Mutating a minibinder against a Pectinatus acetyltransferase

A tryptophan in a loop is the most distinctive residue of this site, offering a broad indole ring for a binder to pack against. It belongs to our target, a GNAT family acetyltransferase from Pectinatus, and the binder is a 64-residue miniprotein. All the structures and binding effects here are computed, and none has been measured.

The target sequence is: MYTIKEADSPSMWQLTARLIHELAVYENLENLCSATTDDIEKLFSDNLLHALIAFNETGEVAGFLTYFYMLSTFRGKKIAYMDDLFIRENHRRNGLGKKLITAWEQIGRSADCCKLEWKCLTWNKPAQNFYEAFGGTKDVENLTYYKVIDK

The starting binder is: MRKLTEKEEKEFLDFIEKNADDPSVFEDLDVPYYVNESAGIEAIRLKDFTYVYIKGKGFYVREN

The two are predicted to dock like this:
Amino acid sequence: MYTIKEADSPSMWQLTARLIHELAVYENLENLCSATTDDIEKLFSDNLLHALIAFNETGEVAGFLTYFYMLSTFRGKKIAYMDDLFIRENHRRNGLGKKLITAWEQIGRSADCCKLEWKCLTWNKPAQNFYEAFGGTKDVENLTYYKVIDK
Amino acid sequence: MRKLTEKEEKEFLDFIEKNADDPSVFEDLDVPYYVNESAGIEAIRLKDFTYVYIKGKGFYVREN
């Protein structure tokens, strides 16, 4: 049994920042994670970053989901956007991914969002199947453009 | 982790396409092992190996 909590206190923000960094180290991605713990905590305290953290029966972290809000000017409402979804190895095969994204959906409804939004890479068919089973709809019309500006 | 060769990448993608709907391969909702969309990172964890895609860099693999 898992308990899913929103990160709504400085101690929970610190915990989330540590989880992001632990993941980066564990997956050998630390050279891609330039954010400090202070950077991540500031995003939370500025009300820009949000997170759900899943705890097991003994109070250990089992996984997390990070998100933020975008806006729809035509709807005058928020759009909840998911950035991170992670399940620790010893908590896989327990339906925790579905529990996290379902809890995130309820947050979006409670915040009066008009839409949940996220991305998935084109090669990742298993994740696409997971998202479609959740009720996600593929956007086949838009391209995403970006320009790197942090040099 | 080590980077996949072009041949290994093709084999991996063929495996994914062939098995994407097979619950014995992608059992449970933890198939999206790790996703960070702003960094362009998606990972899939299989029984013996974890595969990590990094946008602009390609696929990498590690033993579990």

That tryptophan is target Trp123, and the starting model surrounds it with binder Phe12, Leu13, Ile44, Tyr53 and Phe59. Binder residues 33 to 37 pair backbone to backbone with the target strand running from Asp83 to Ile87, near a charged patch formed by target Glu27, Glu89 and Arg92. Each mutant is made from the best design so far, which I'll call the template.

Swapped into the template, L13A+A20V impairs predicted binding. Binder Leu13, in the helix, lies against target Trp123, while the binder's loop residue Ala20 touches target Lys125 and Pro126 and hydrogen-bonds through its backbone to Asn129. The mutant cannot be placed reliably, so lost packing at 13 and crowding at 20 are both only guesses.

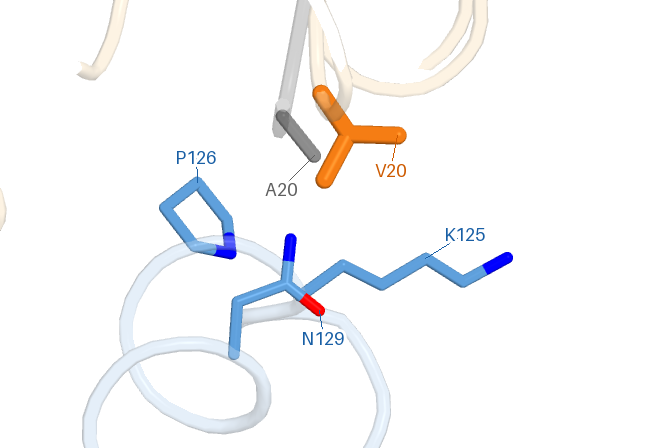
A20V beside target Lys125, Pro126 and Asn129, with the old side chain gray, the new one orange and the target's residues blue. These views use one predicted model apiece and draw its polar contacts as dashes; a bond that most other predictions lack is treated as absent in the text.

I'd call L29E+T50Y neutral for predicted binding. Binder Glu29 reaches from its loop to target Gly95, and Tyr50, in the third strand, hydrogen-bonds to target Glu89 and Arg92 where threonine hardly met the target. Binder Asp30, Tyr33 and Tyr34 lose hydrogen bonds, however, which may cancel the gain. The template stays.

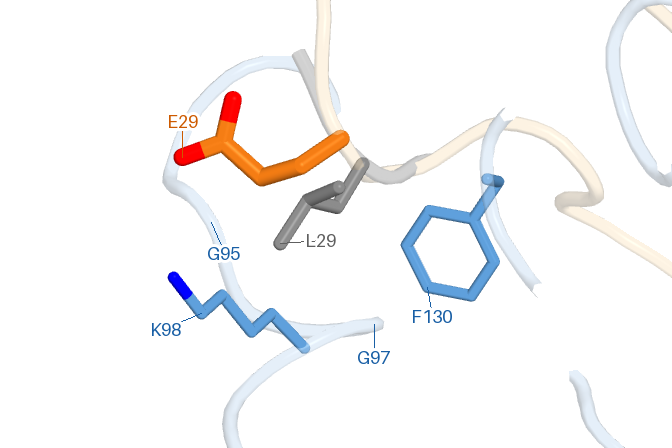
L29E with target Gly95, Gly97, Lys98 and Phe130.

With L29I in place, the binder is expected to bind as before. This loop position goes from no consistent contact to touching target Gly95, while binder Tyr34 loses its hydrogen bond to target Asp84. Reaching that glycine seems to buy little, and the leucine stays.

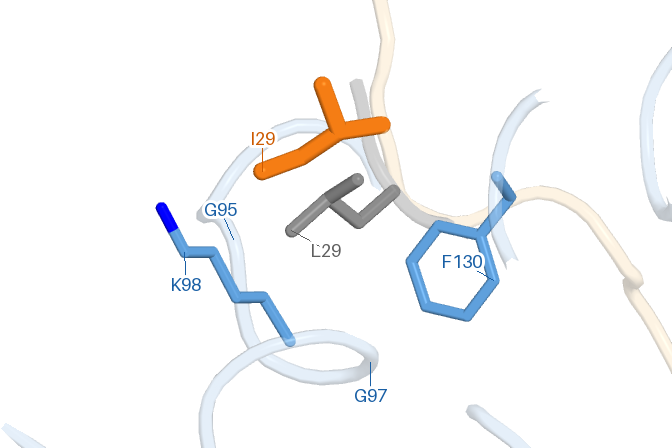
L29I with target Gly95, Gly97, Lys98 and Phe130.

What F12Y does to predicted binding is reduce it. Phe12, in the binder's helix, rests against target Trp123, and the mutant has no trustworthy bound model. Since only a hydroxyl is added, I suspect a polar group is costly in this hydrophobic cluster.

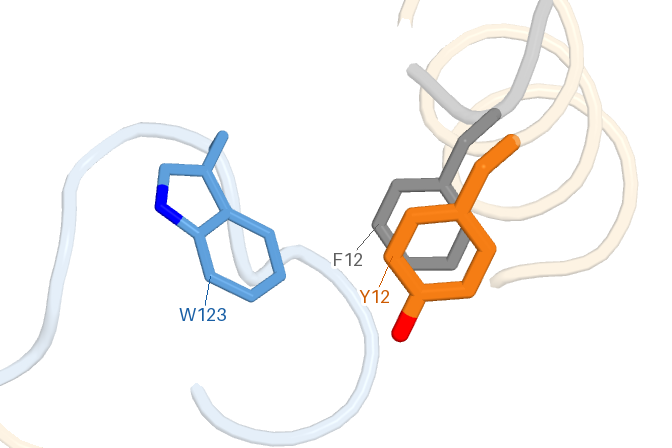
F12Y beside target Trp123.

Introduced into the template, L13E+S38A weakens computed binding. Binder Leu13 contacts target Trp123, and the binder's loop residue Ser38 hydrogen-bonds to target Asp83 through both side chain and backbone. No dependable pose emerges for the mutant. A carboxylate beside the indole is a plausible culprit, but the mutations cannot be separated.

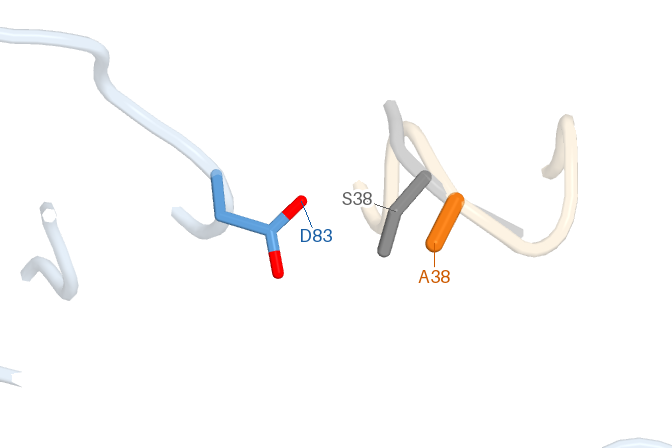
S38A beside target Asp83.

I'd call Y33F+E37S a winner for predicted binding, and it becomes the template. These positions flank the binder's first strand. Phe33 gives up the tyrosine's contacts with target Glu27 and Phe86 but still meets Arg92 and pairs with the Ile87 backbone. Binder Ser37 loses the glutamate's packing against target Lys119 and keeps the backbone bonds to Asp83. Removing a negative charge near target Asp83 and Asp84 may help, though either mutation could be responsible.

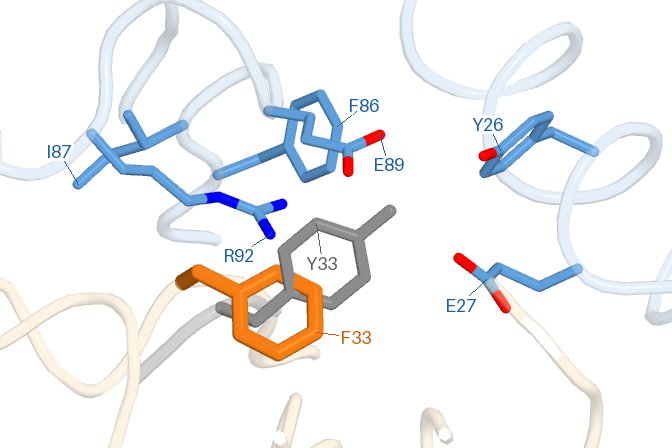
Y33F among target Tyr26, Glu27, Phe86, Ile87, Glu89 and Arg92.

Once E63P is made, the binder is modelled to bind much as it did. Neither glutamate nor proline holds a contact with the target from this spot in the binder's last strand, and the template is unchanged.

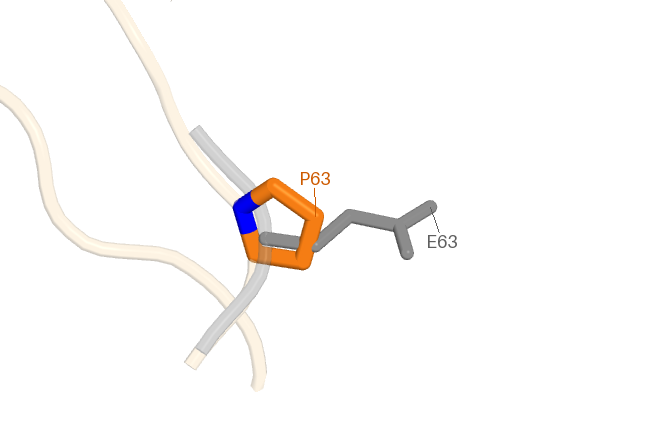
E63P, with no target residue near enough to draw.

What P32A+Y34P does to predicted binding is essentially nothing. Binder Pro32, in a loop, nestles against target Leu85, Phe130 and Tyr131, and Tyr34, in the first strand, against target Leu23, Glu27, Leu29 and Phe86. Their replacements only graze the target. New hydrogen bonds from binder Asp30 to the target backbone at Arg93 and Gly97 may compensate, but the pair is not kept.

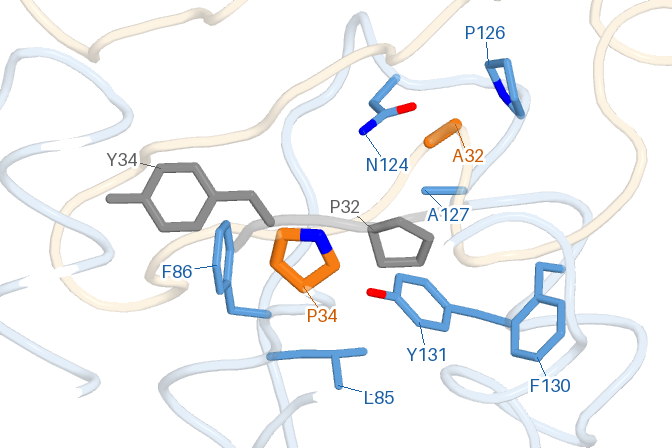
P32A+Y34P with target residues including Leu85, Phe86, Phe130 and Tyr131.

Swapped into the template, I41T+K55F impairs modelled binding. Binder Ile41, in the second strand, leans on target Leu29, which threonine scarcely reaches. The binder's new loop residue Phe55 finds target Tyr146, where lysine had no regular partner. Lost hydrophobic bulk at 41 could outweigh that gain, though this pair alone cannot tell us.

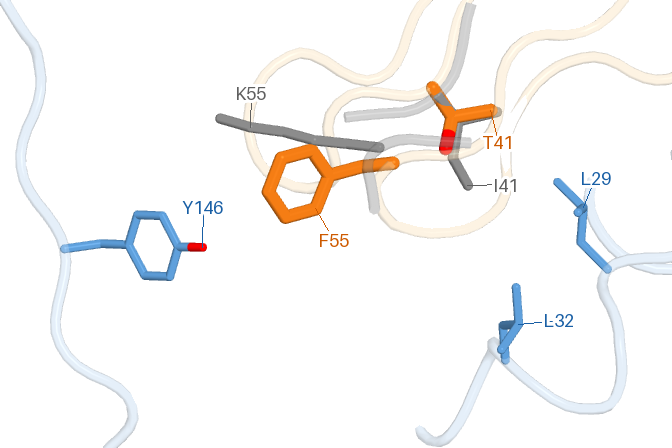
I41T+K55F with target Leu29, Leu32 and Tyr146.

I'd call E17D neutral in the prediction. The shorter acid in the binder's helix forms a salt bridge with target Lys125, which glutamate only brushed, but binder Ile16 loses its packing against that lysine. It looks like an even trade, and Glu17 stays.

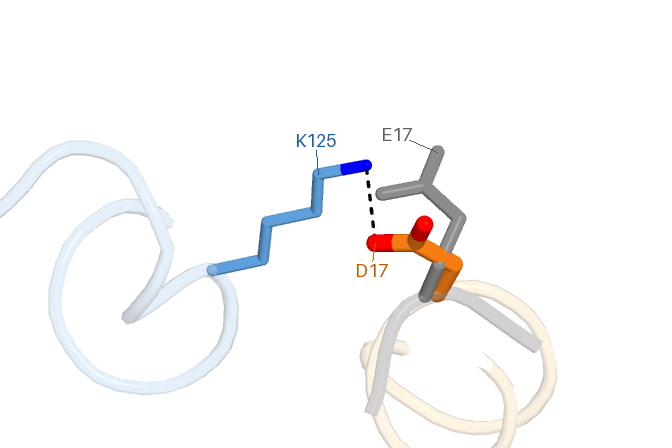
E17D beside target Lys125.

With M1Y+D30R, the binder is predicted to hold the target more loosely. Tyrosine at the binder's N terminus adds a hydrogen bond to the existing contact with target Glu27. In the binder's loop, Asp30 lightly touches target Arg93, whereas Arg30 skims Pro126, Ala127 and Phe130. Binder Ile41 also leaves target Leu29. A positive charge may be unwelcome near the target's arginines, although it is not tested alone.

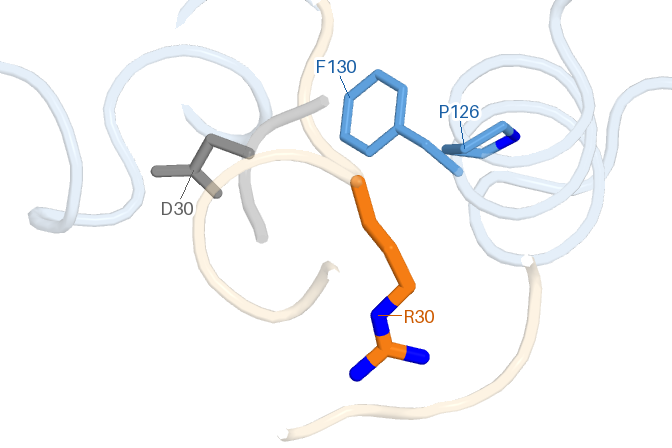
D30R near target Pro126 and Phe130, with the old binder laid onto the new pose.

The effect of F59V on computed binding is to reduce it. From the binder's last strand, Phe59 reaches target Trp123, and valine falls short. Binder Ile16 also loses target Lys125. I infer that covering the indole from here takes a large side chain.

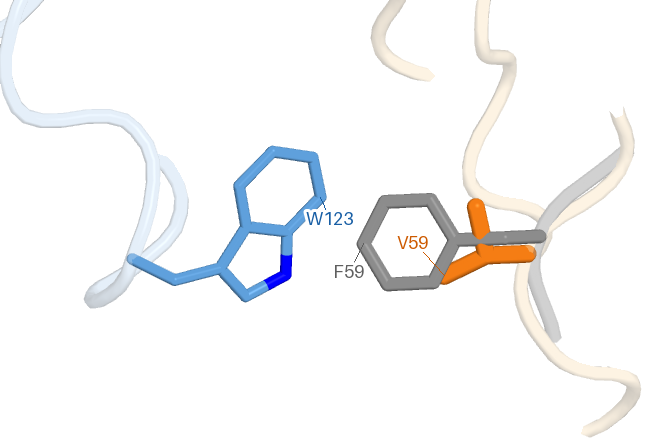
F59V beside target Trp123.

Put into the template, L13W+F33Q severely impairs predicted binding. Binder Leu13 sits against target Trp123, while binder Phe33 lies on target Arg92 and pairs with Ile87. The mutant has no reliable pose to inspect. It may disturb both regions, by crowding the indole and removing a ring from the arginine.

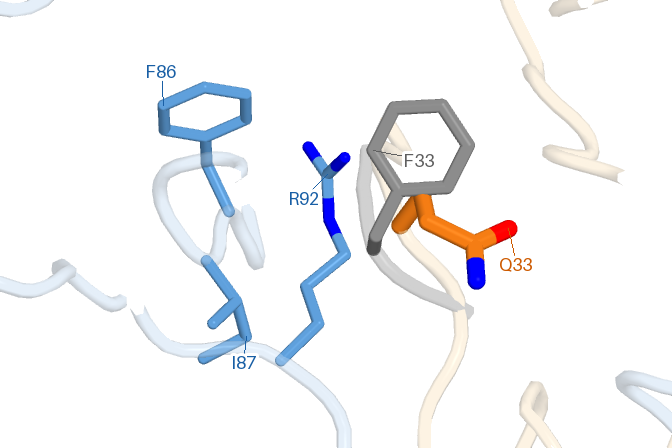
F33Q with target Phe86, Ile87 and Arg92.

I'd call E27A+V31I neutral for modelled binding. In the binder's loop, position 27 loses a glancing contact with target Arg93, and position 31 comes away from target Pro126 and Ala127. These contacts appear dispensable, and the template stands.

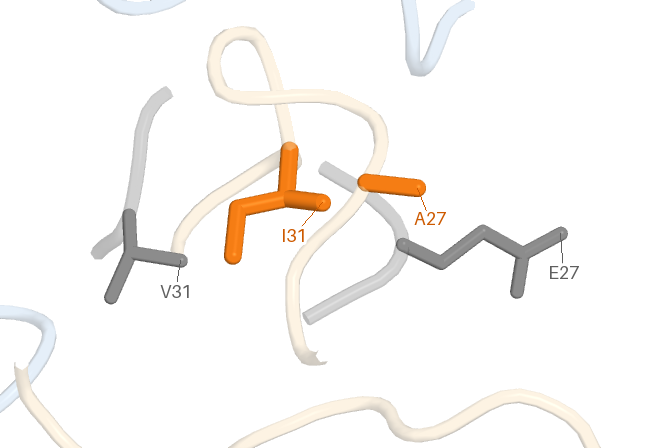
E27A+V31I, with the old binder laid onto the new pose and no target residue near enough to draw.

Once F26K+R45F is made, the binder is expected to bind more loosely. The binder's loop residue Phe26 rests on target Pro126, and lysine loses that contact. In the binder's second strand, Arg45 forms a salt bridge with target Glu89 but sits near the like charge of Arg92. Phenylalanine instead lies against target Phe86 and Arg92, with a backbone hydrogen bond to Arg93. Uncovering the proline may be the cost, but the blame cannot be divided.

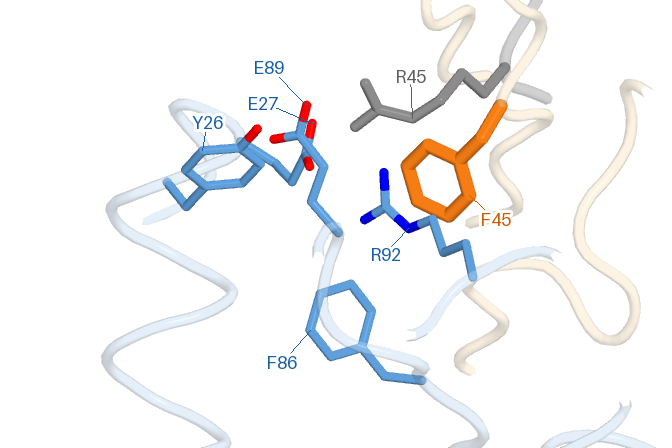
R45F among target Tyr26, Glu27, Phe86, Glu89 and Arg92.

What I41T alone does to predicted binding is reduce it. Here threonine still touches target Leu29, and binder Met1 and Ser37 even gain contacts, so the contacts do not explain the loss. Both mutants carrying Thr41 fare worse, suggesting that a smaller, polar side chain suits this leucine surface poorly.

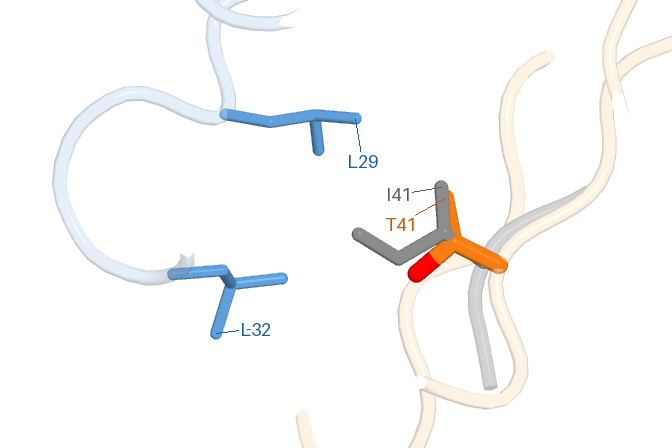
I41T beside target Leu29 and Leu32.

Swapped into the template, S38I boosts predicted binding and is carried forward. This binder loop residue gives up its side-chain hydrogen bond to target Asp83, keeps the backbone one, and now packs against Tyr81 and Asp83. Contacts shift elsewhere too, with binder Phe33 settling against target Ile87 and binder Ile41 leaving target Leu29. Nonpolar contact with the tyrosine ring is probably worth more than the serine's hydrogen bond.

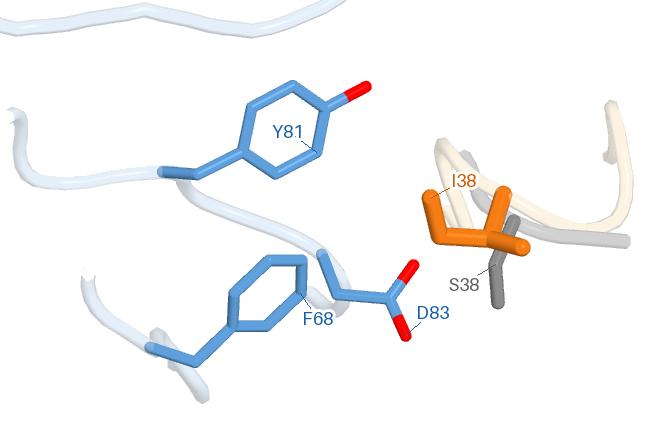
S38I with target Phe68, Tyr81 and Asp83.

I'd call Y34M+R45Q a winner for computed binding, and it becomes the template. Binder Met34 keeps the packing against target Leu23 and Phe86, while dropping the tyrosine's contact with Tyr26 and its hydrogen bond to the Leu23 backbone. Binder Gln45 only brushes target Glu89 and Arg92, so a salt bridge and a repulsion disappear together. A flexible hydrophobic fit, relief of that repulsion, or both could account for the gain.

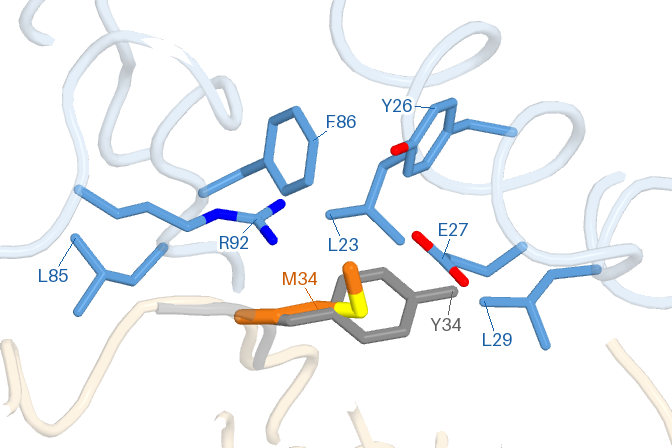
Y34M among target residues including Leu23, Tyr26 and Phe86.

With V31I+V35Y, the binder is predicted to bind as before. Binder Ile31 touches target Pro126 and Ala127 just as valine does. Tyr35, in the first strand, keeps its pairing with target Leu85, spreads over Met82, Asp83, Asp84 and Lys119, and hydrogen-bonds to the Lys119 backbone. Binder Ser37 loses some contacts and gains others, so the tyrosine may simply redistribute the interactions. The pair is not kept.

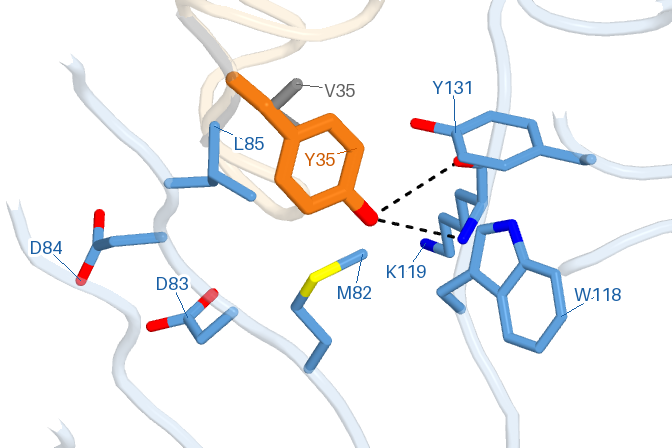
V35Y among target residues including Met82, Asp83, Asp84, Leu85 and Lys119.

The best design overall is therefore Y33F+Y34M+E37S+S38I+R45Q. It is predicted to bind far better than the start, and its interface is modelled with confidence.

Its sequence is: MRKLTEKEEKEFLDFIEKNADDPSVFEDLDVPFMVNSIAGIEAIQLKDFTYVYIKGKGFYVREN

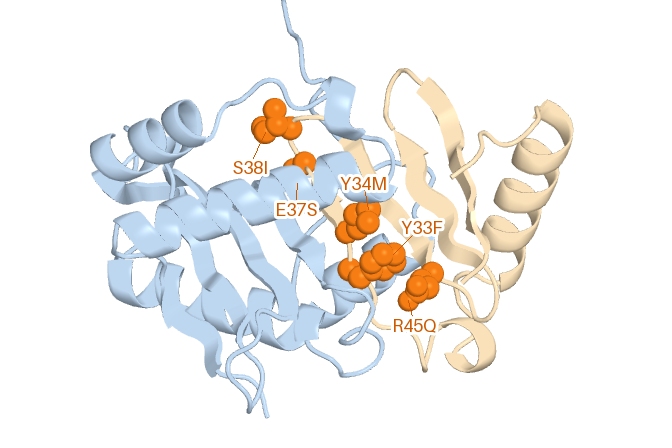
The whole final complex, with the target pale blue, the binder pale orange and the side chains that differ from the start as orange spheres.

The predictions favor a binder that encloses target Trp123 in hydrophobic side chains, keeping Phe12, Leu13 and Phe59 alongside Ile44 and Tyr53, with binder Phe26 covering target Pro126. The evidence is cleanest at 12 and 59, since the losing mutants at 13 and 26 all carry another mutation. In the best model, binder positions 33, 35 and 37 pair with the backbone of target Ile87, Leu85 and Asp83. Around that pairing, the favored binder has phenylalanine at 33, methionine at 34, isoleucine at 38 and 41, and uncharged polar residues at 37 and 45, though only the isoleucines are tested singly.

The predictions argue against adding polarity or removing bulk around the tryptophan, against threonine at binder position 41 and, less certainly, against arginine at 30 or glutamine at 33. They also give little reason to chase extra hydrogen bonds or salt bridges from binder positions 17, 35 and 50, where new contacts come with losses elsewhere and no clear gain.